The target was antibiotic biosynthesis monooxygenase.

Target sequence: MYIVGISIYVKEEFREAFIKETLENAKNTRQEPLNLRFDVPQSRDDPNKFFLYEVYKNESGMAAHKETAHYKKWRENVAPMMAKPREGIKYTNLFPETEEAFEAK

Starting nanobody, numbered sequentially along the chain: EVQLVESGGGLVQPGGSLRLSCAASGFSFKYFEFSWVRQAPGKGLEWIGRIDYEGRTEYNPSLKSLVTISRDNSKNTLYLQMNSLRAEDTATYYCAREAGFYGDDDDDDGGGKTYWGQGTTVTVSS

Predicted starting complex, target first:
């Protein structure tokens, strides 16, 4: 599986607009055939800090995601909202080990 | 696609007034900051001013008394009002959308690019 963790810091005045745009992107991303997870936690200590946790079946899933209209819209619309460039880190799954384990129980 | 199209240029007499427009499409206009810049024939670029997403403005001190920048988010349009025009104000006028921040994974350096219109020409002549 292909896992990406994305650290995001937004300008305070854009917090609500960022949440709106990101939840729209998240809902559409969950309809992509190769997406297994798209979580949008907000920091408890800093409400302007967010983490996107994304899981795809493989690298092709992430590549397909970046070609979607909903990703391209999100990427462009949130650019002025960022306090600094967002940073993505790629991970390999150690647990759970299987795609079936990412489905809802 | 991001597009910026300036209009309203032309011939105007000294002491006259002119309003330039910049029509924007392909992005959520209301979230962005914009600038006006001009280039007189044979000269470099001269910054006129900028307007943020809340409508707050900052101007080149040498032009502050002559220009007003405004925006209409419902029409996706940026404006430049110019008054008391002089021959030295003859230039091509450009609008620009200021850069935002992007991710490190899309073949960019984490900073966005400024988008420019094609410009509109203002000639101040008797």

Every structure described here, and every gain, loss or tie, was computed rather than measured.

The first trial made the substitution F32W in the binder's CDR1, where Phe32 rested against the target's Pro80. The variant scored above the starting design and became the current lead. Trp32 covered target Ala79 as well as Pro80, so the larger ring probably made fuller use of this nonpolar patch. Elsewhere, binder Tyr53 gained a hydrogen bond to the backbone of target Glu13, while binder Arg97 lost its salt bridge to target Glu76.

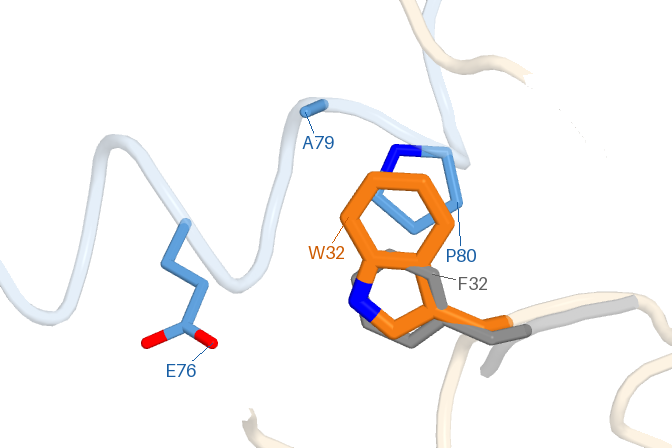
F32W beside target Glu76, Ala79 and Pro80, with the old side chain gray, the new one orange and target residues blue. Throughout, dashed lines are the polar contacts of just the one model drawn; some don't hold up in repeat predictions, and the text doesn't count them.

Trial 2 combined Y31N, Y53F and D106Y, one in each CDR. Tyr31 had lain against target Phe14, Ala17, Asn77 and Met81 and hydrogen-bonded to Glu21. Tyr53 had met target Glu13 and Phe14, and Asp106 had formed salt bridges with target Lys66, Arg75 and Arg86. The set was predicted to weaken binding greatly. The variant could not be placed reliably on the target, leaving no new contacts to interpret and no way to divide the blame.

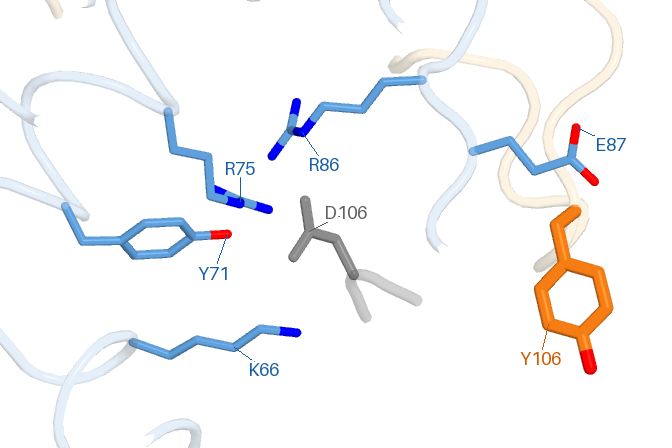
D106Y near target Lys66, Tyr71, Arg75 and Arg86, with the variant overlaid on the earlier design's pose.

Next came Y53G, R56G and D104I. In CDR2, Tyr53 touched target Glu13 and Phe14 while Arg56 grazed Glu13; in CDR3, Asp104 lay along target Glu87 and hydrogen-bonded to the backbones of Arg86 and Gly88. This variant scored far below the current lead. Neither glycine held a lasting contact, and Ile104 kept the main-chain bond to target Arg86 but lost the bond to Gly88. Those losses, or a floppier CDR2, could have been responsible.

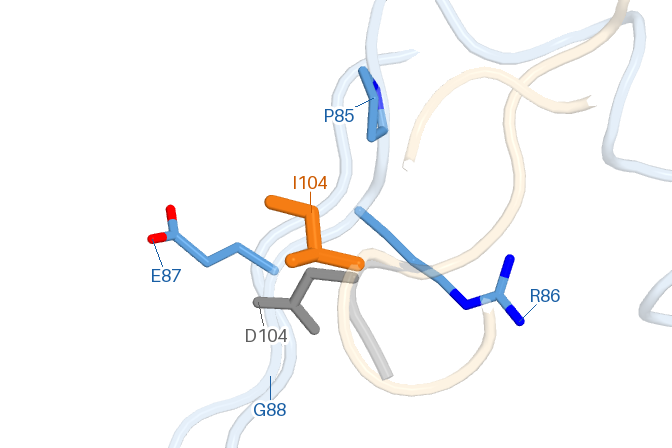
D104I alongside target Pro85, Arg86, Glu87 and Gly88.

Trial 4 tested W32Y, replacing the tryptophan that lay over target Ala79 and Pro80. The result was expected to be a weaker binder. Like phenylalanine before it, tyrosine reached only Pro80, which suggested that this patch rewarded the breadth of tryptophan's double ring.

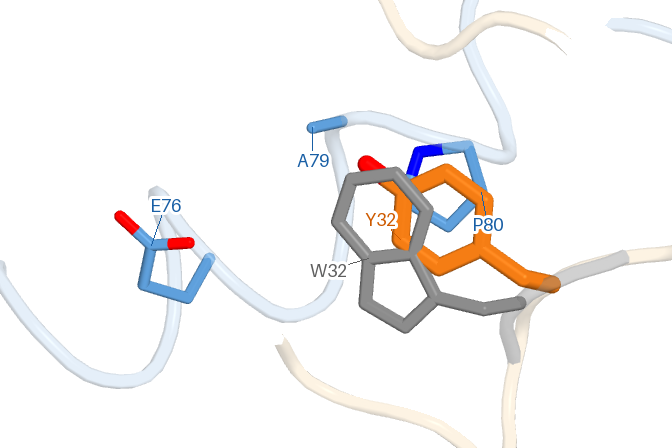
W32Y beside target Glu76, Ala79 and Pro80.

Trial 5 paired G103D with D108Y in CDR3. Gly103 had only brushed target Arg86, whereas Asp108 had made a salt bridge with target Arg75. Together they were predicted to weaken binding sharply. No dependable pose emerged. Losing the charge pair and crowding a glycine position were both plausible causes, but this trial could not separate them.

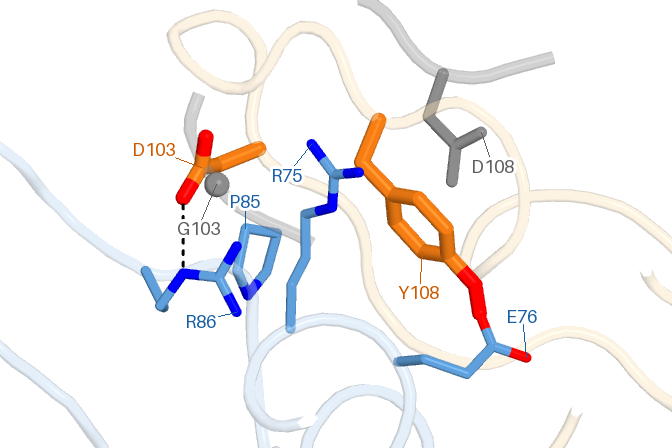
G103D and D108Y with target Arg75, Glu76, Pro85 and Arg86.

Y31W, D104K and D108Q followed, altering the binder's hydrogen bonds to target Glu21 and Gly88 and its salt bridge to Arg75, respectively. The combination scored below the current lead. Trp31 kept most of the tyrosine's neighbors but lost target Glu21, and Gln108 scarcely reached target Arg75. Lys104 gained a salt bridge to target Glu87, yet binder Asp106 lost its bonds to target Lys66, Tyr71 and Arg86. The polar losses apparently outweighed the new charge pair.

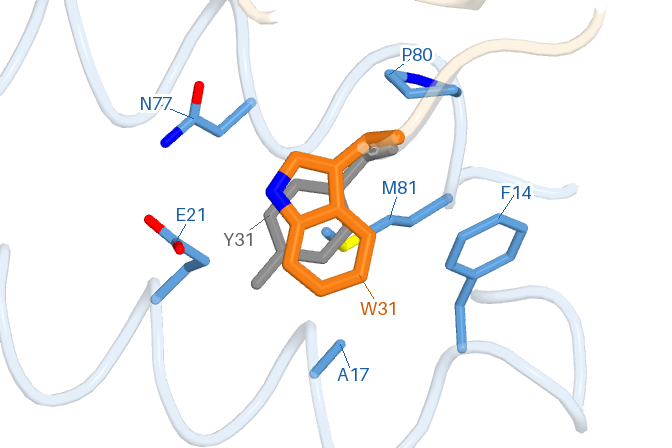
Y31W among target Phe14, Ala17, Glu21, Asn77 and Met81.

In trial 7, E33M replaced a CDR1 glutamate that sat near another negative charge, the target's Glu13. Predicted binding was essentially unchanged, and the substitution was not kept. Met33 made only glancing contact with target Lys11, and binder Asp106 lost its salt bridge to target Lys66. The repulsion may have been minor, or its relief offset by that loss.

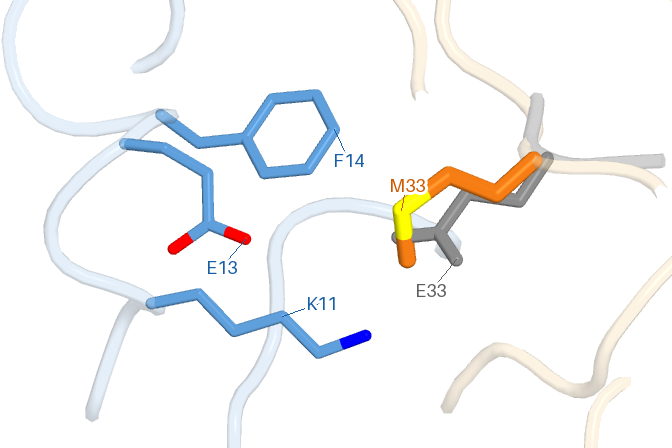
E33M near target Lys11, Glu13 and Phe14.

Trial 8 made S28K in CDR1, where the serine hydrogen-bonded to target Asn77. This variant was expected to be a much weaker binder. Lys28 formed a salt bridge with target Glu21, but it gave up the hydrogen bond and approached the positive charge of target Lys73. A long, positive side chain seemed poorly suited to the spot, even with an acidic partner in reach.

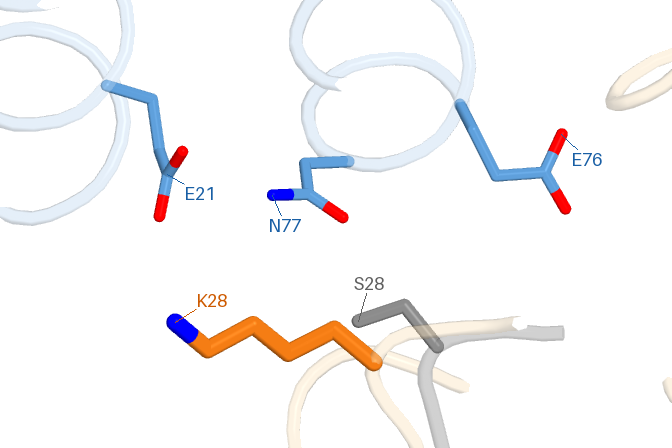
S28K with target Glu21, Glu76 and Asn77.

Trial 9 took D108Y on its own, exchanging the aspartate paired with target Arg75. It scored far below the current lead. Tyr108 hardly touched the arginine, so the missing salt bridge was a likely cause. The ring's bulk may have added to the cost, since the earlier variant containing Gln108 had fallen less far.

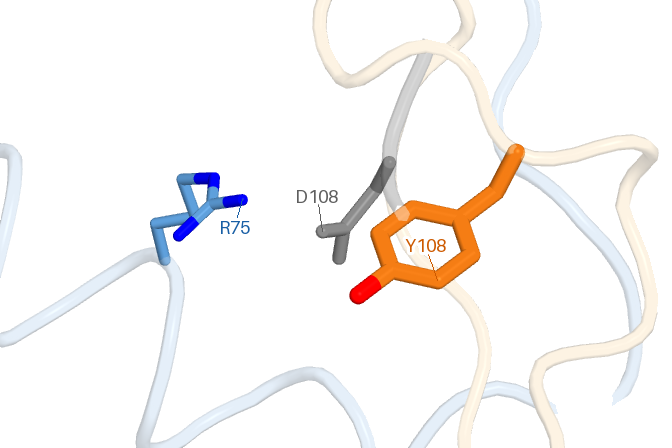
D108Y beside target Arg75, with the old binder overlaid on the new pose.

E33D, G103Y and D108L were then tried together. Glu33 had been near target Glu13, Gly103 at the edge of target Arg86, and Asp108 paired with target Arg75. The substitutions were predicted to weaken binding. The nanobody adopted a different pose, with Tyr103 against target Val4, Ile6, Lys66, Arg86 and Gly88, while Asp33 and Leu108 found no stable partners. The new packing presumably did not make up for the shift and the lost salt bridge.

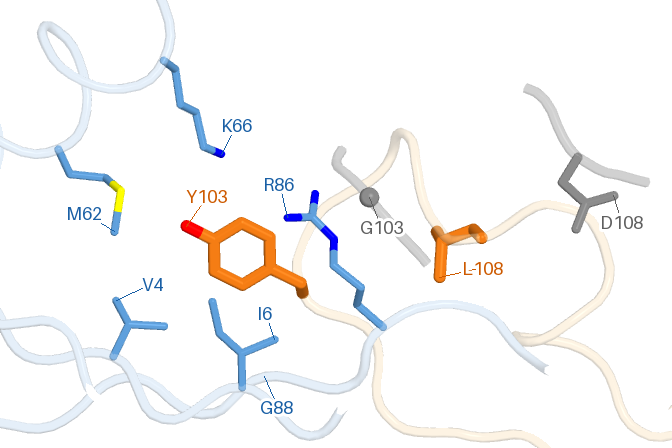
G103Y and D108L with target Val4, Ile6, Lys66, Arg86 and Gly88, the old binder overlaid on the new pose.

Trial 11 combined F27Y, S28G and D104P. Phe27 had just reached target Glu76, Ser28 had bonded to target Asn77, and Asp104 had run along target Arg86 to Gly88. The variant scored above the current lead and replaced it, carrying all three substitutions forward. Tyr27 settled against Lys72, Lys73 and Glu76 on a target helix. That glutamate also gained a backbone hydrogen bond from binder Trp32 and regained its salt bridge with binder Arg97. Pro104 merely leaned on target Arg86, and binder Tyr102 lost its main-chain bond there. A closer CDR1 fit was a plausible explanation, though no substitution was isolated.

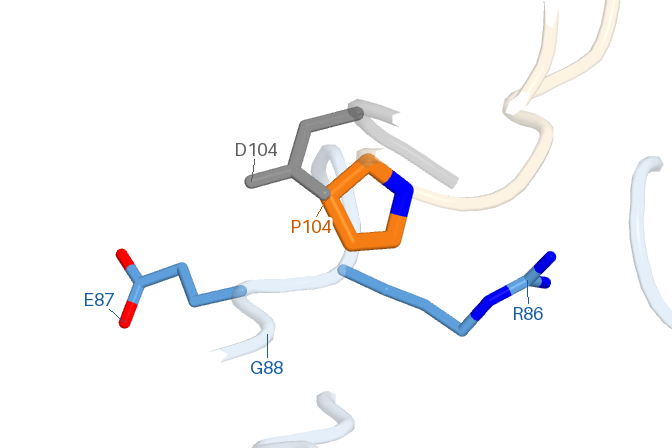
D104P alongside target Arg86, Glu87 and Gly88.

In trial 12, G28T added a side chain where glycine had lightly touched target Glu76 and Asn77. It was predicted to weaken binding by a wide margin. Thr28 rested against Asn77, a contact that did not explain the drop. Taken with the lysine result, it suggested that this part of the loop accommodated only very small residues, such as glycine or serine.

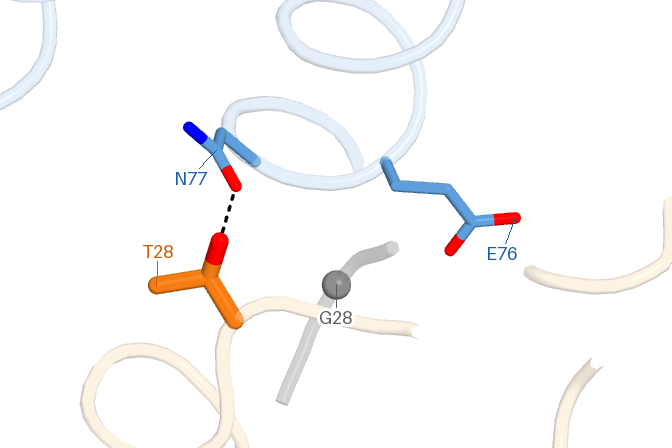
G28T beside target Glu76 and Asn77.

Trial 13 made two reversions, Y27F and P104D. Tyr27 had spanned target Lys72, Lys73 and Glu76, and Pro104 had touched target Arg86. The pair scored below the current lead. Asp104 recovered its bonds to the backbones of target Arg86 and Gly88, but Phe27 retained only a faint contact with target Glu76. The looser hold on the helix looked like the more probable cost.

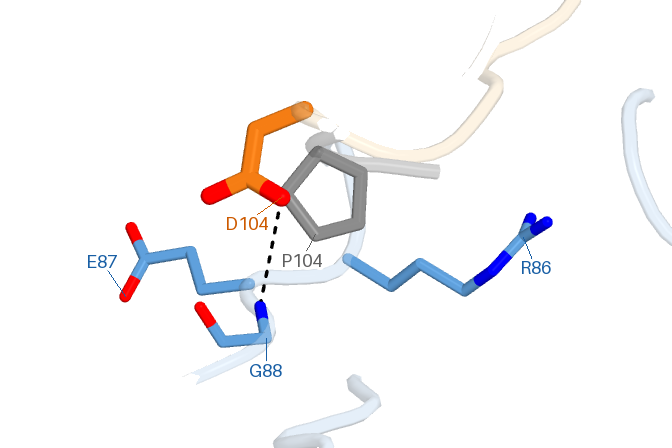
P104D alongside target Arg86, Glu87 and Gly88.

Trial 14 coupled Y27F with Y53H, changing both the tyrosine on that helix and the one against target Glu13 and Phe14. The variant was expected to be a weaker binder. Phe27 kept target Glu76 but lost both lysines, and His53 kept target Phe14 but lost Glu13. This again fit a preference for tyrosine at position 27, although the histidine may have contributed.

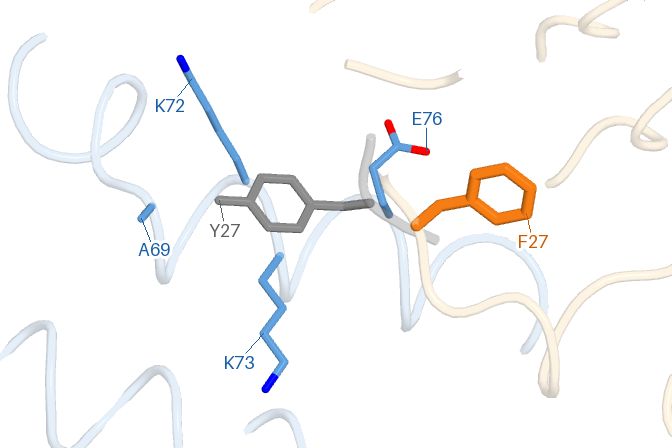
Y27F near target Ala69, Lys72, Lys73 and Glu76.

Trial 15 joined P104D to G111E in CDR3. Pro104 had rested on target Arg86, while Gly111 had no consistent target contact. The pair was predicted to strengthen binding, and this variant became the current lead. Asp104 again bonded to the backbones of target Arg86 and Gly88, and binder Tyr102 regained its main-chain bond to Arg86. Glu111 only skimmed target Pro85. Restoring these bonds while retaining binder Tyr27 may have supplied the gain, but an effect of the added glutamate could not be excluded.

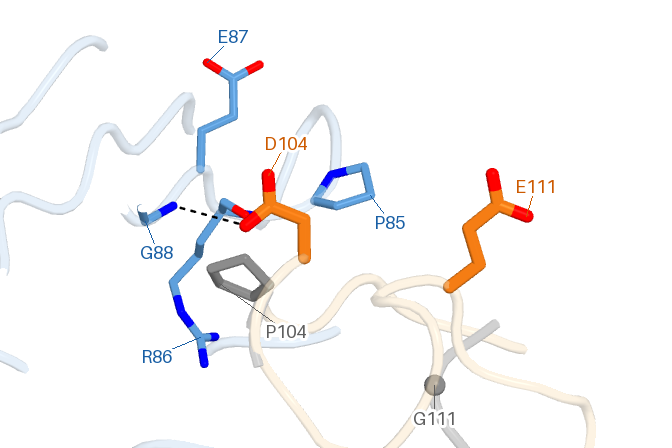
P104D and G111E with target Pro85, Arg86, Glu87 and Gly88.

Trial 16 introduced Y31K, D104E and D105T. Tyr31 had nestled among target Phe14, Ala17, Glu21, Asn77 and Met81, Asp104 had followed target Arg86 to Gly88, and Asp105 had grazed target Lys66. The variant scored far below the current lead. Its position on the target was too uncertain to read contacts from. The same had happened in the other trial that removed the ring at position 31, hinting that an aromatic residue mattered there, though both included other substitutions.

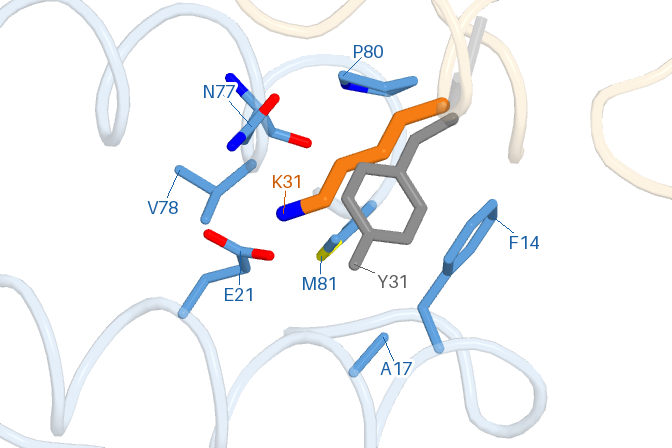
Y31K among target Phe14, Ala17, Glu21, Asn77 and Met81, with the variant overlaid on the earlier design's pose.

In trial 17, Y102D and G103L changed neighboring CDR3 residues. Tyr102 had lain against target Arg75, Glu76 and Ala79, hydrogen-bonding to Glu76 and the Arg86 backbone, and Gly103 had brushed Arg86. A much weaker binder was expected from this pair. Leu103 reached target Val78, Ala79 and Arg86, but Asp102 held no lasting contact, and binder Asp104 lost its main-chain bond to Arg86. Losing the tyrosine probably cost more than the leucine added.

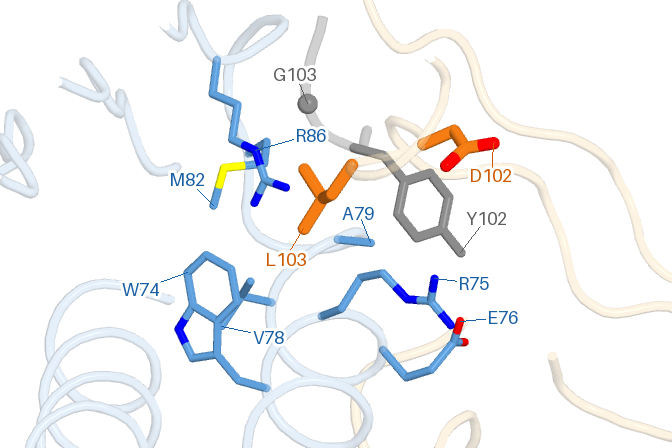
Y102D and G103L with target Arg75, Glu76, Val78, Ala79 and Arg86.

The best design overall came from trial 15 and scored far above the start. It carried F27Y, S28G, F32W and G111E, with position 104 back at its original aspartate.

Final sequence: EVQLVESGGGLVQPGGSLRLSCAASGYGFKYWEFSWVRQAPGKGLEWIGRIDYEGRTEYNPSLKSLVTISRDNSKNTLYLQMNSLRAEDTATYYCAREAGFYGDDDDDDGEGKTYWGQGTTVTVSS

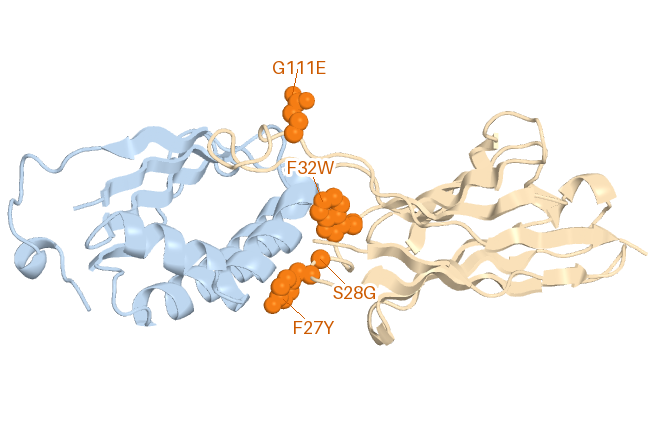
The whole final complex, with the target pale blue, the binder pale orange and the side chains that differ from the start shown as orange spheres.

For this target, the predictions favored aromatic side chains laid against its helices. In CDR1, that meant tyrosine at 27 along target Lys72, Lys73 and Glu76; tyrosine at 31 against target Phe14 and Met81, bonded to Glu21; and tryptophan at 32 over target Ala79 and Pro80, the only gain traced to a single substitution. Binder Tyr53 covered target Phe14, and binder Tyr102 and Arg97 converged on target Glu76. Binder Phe101 lay along the target loop from Met82 to Pro85, although neither it nor Arg97 was ever varied.

Further along CDR3, the predictions favored short acidic side chains: Asp106 and Asp108 paired with target Arg75, and Asp104 bonded to the backbone of target Arg86 and Gly88, though proline was tolerated at 104 in one combination. They argued most directly against lysine or threonine at 28, a smaller ring at 32 and tyrosine in place of Asp108. Less certainly, because the substitutions came in groups, they also argued against replacing Gly103 or giving up the tyrosines at 27, 31, 53 and 102.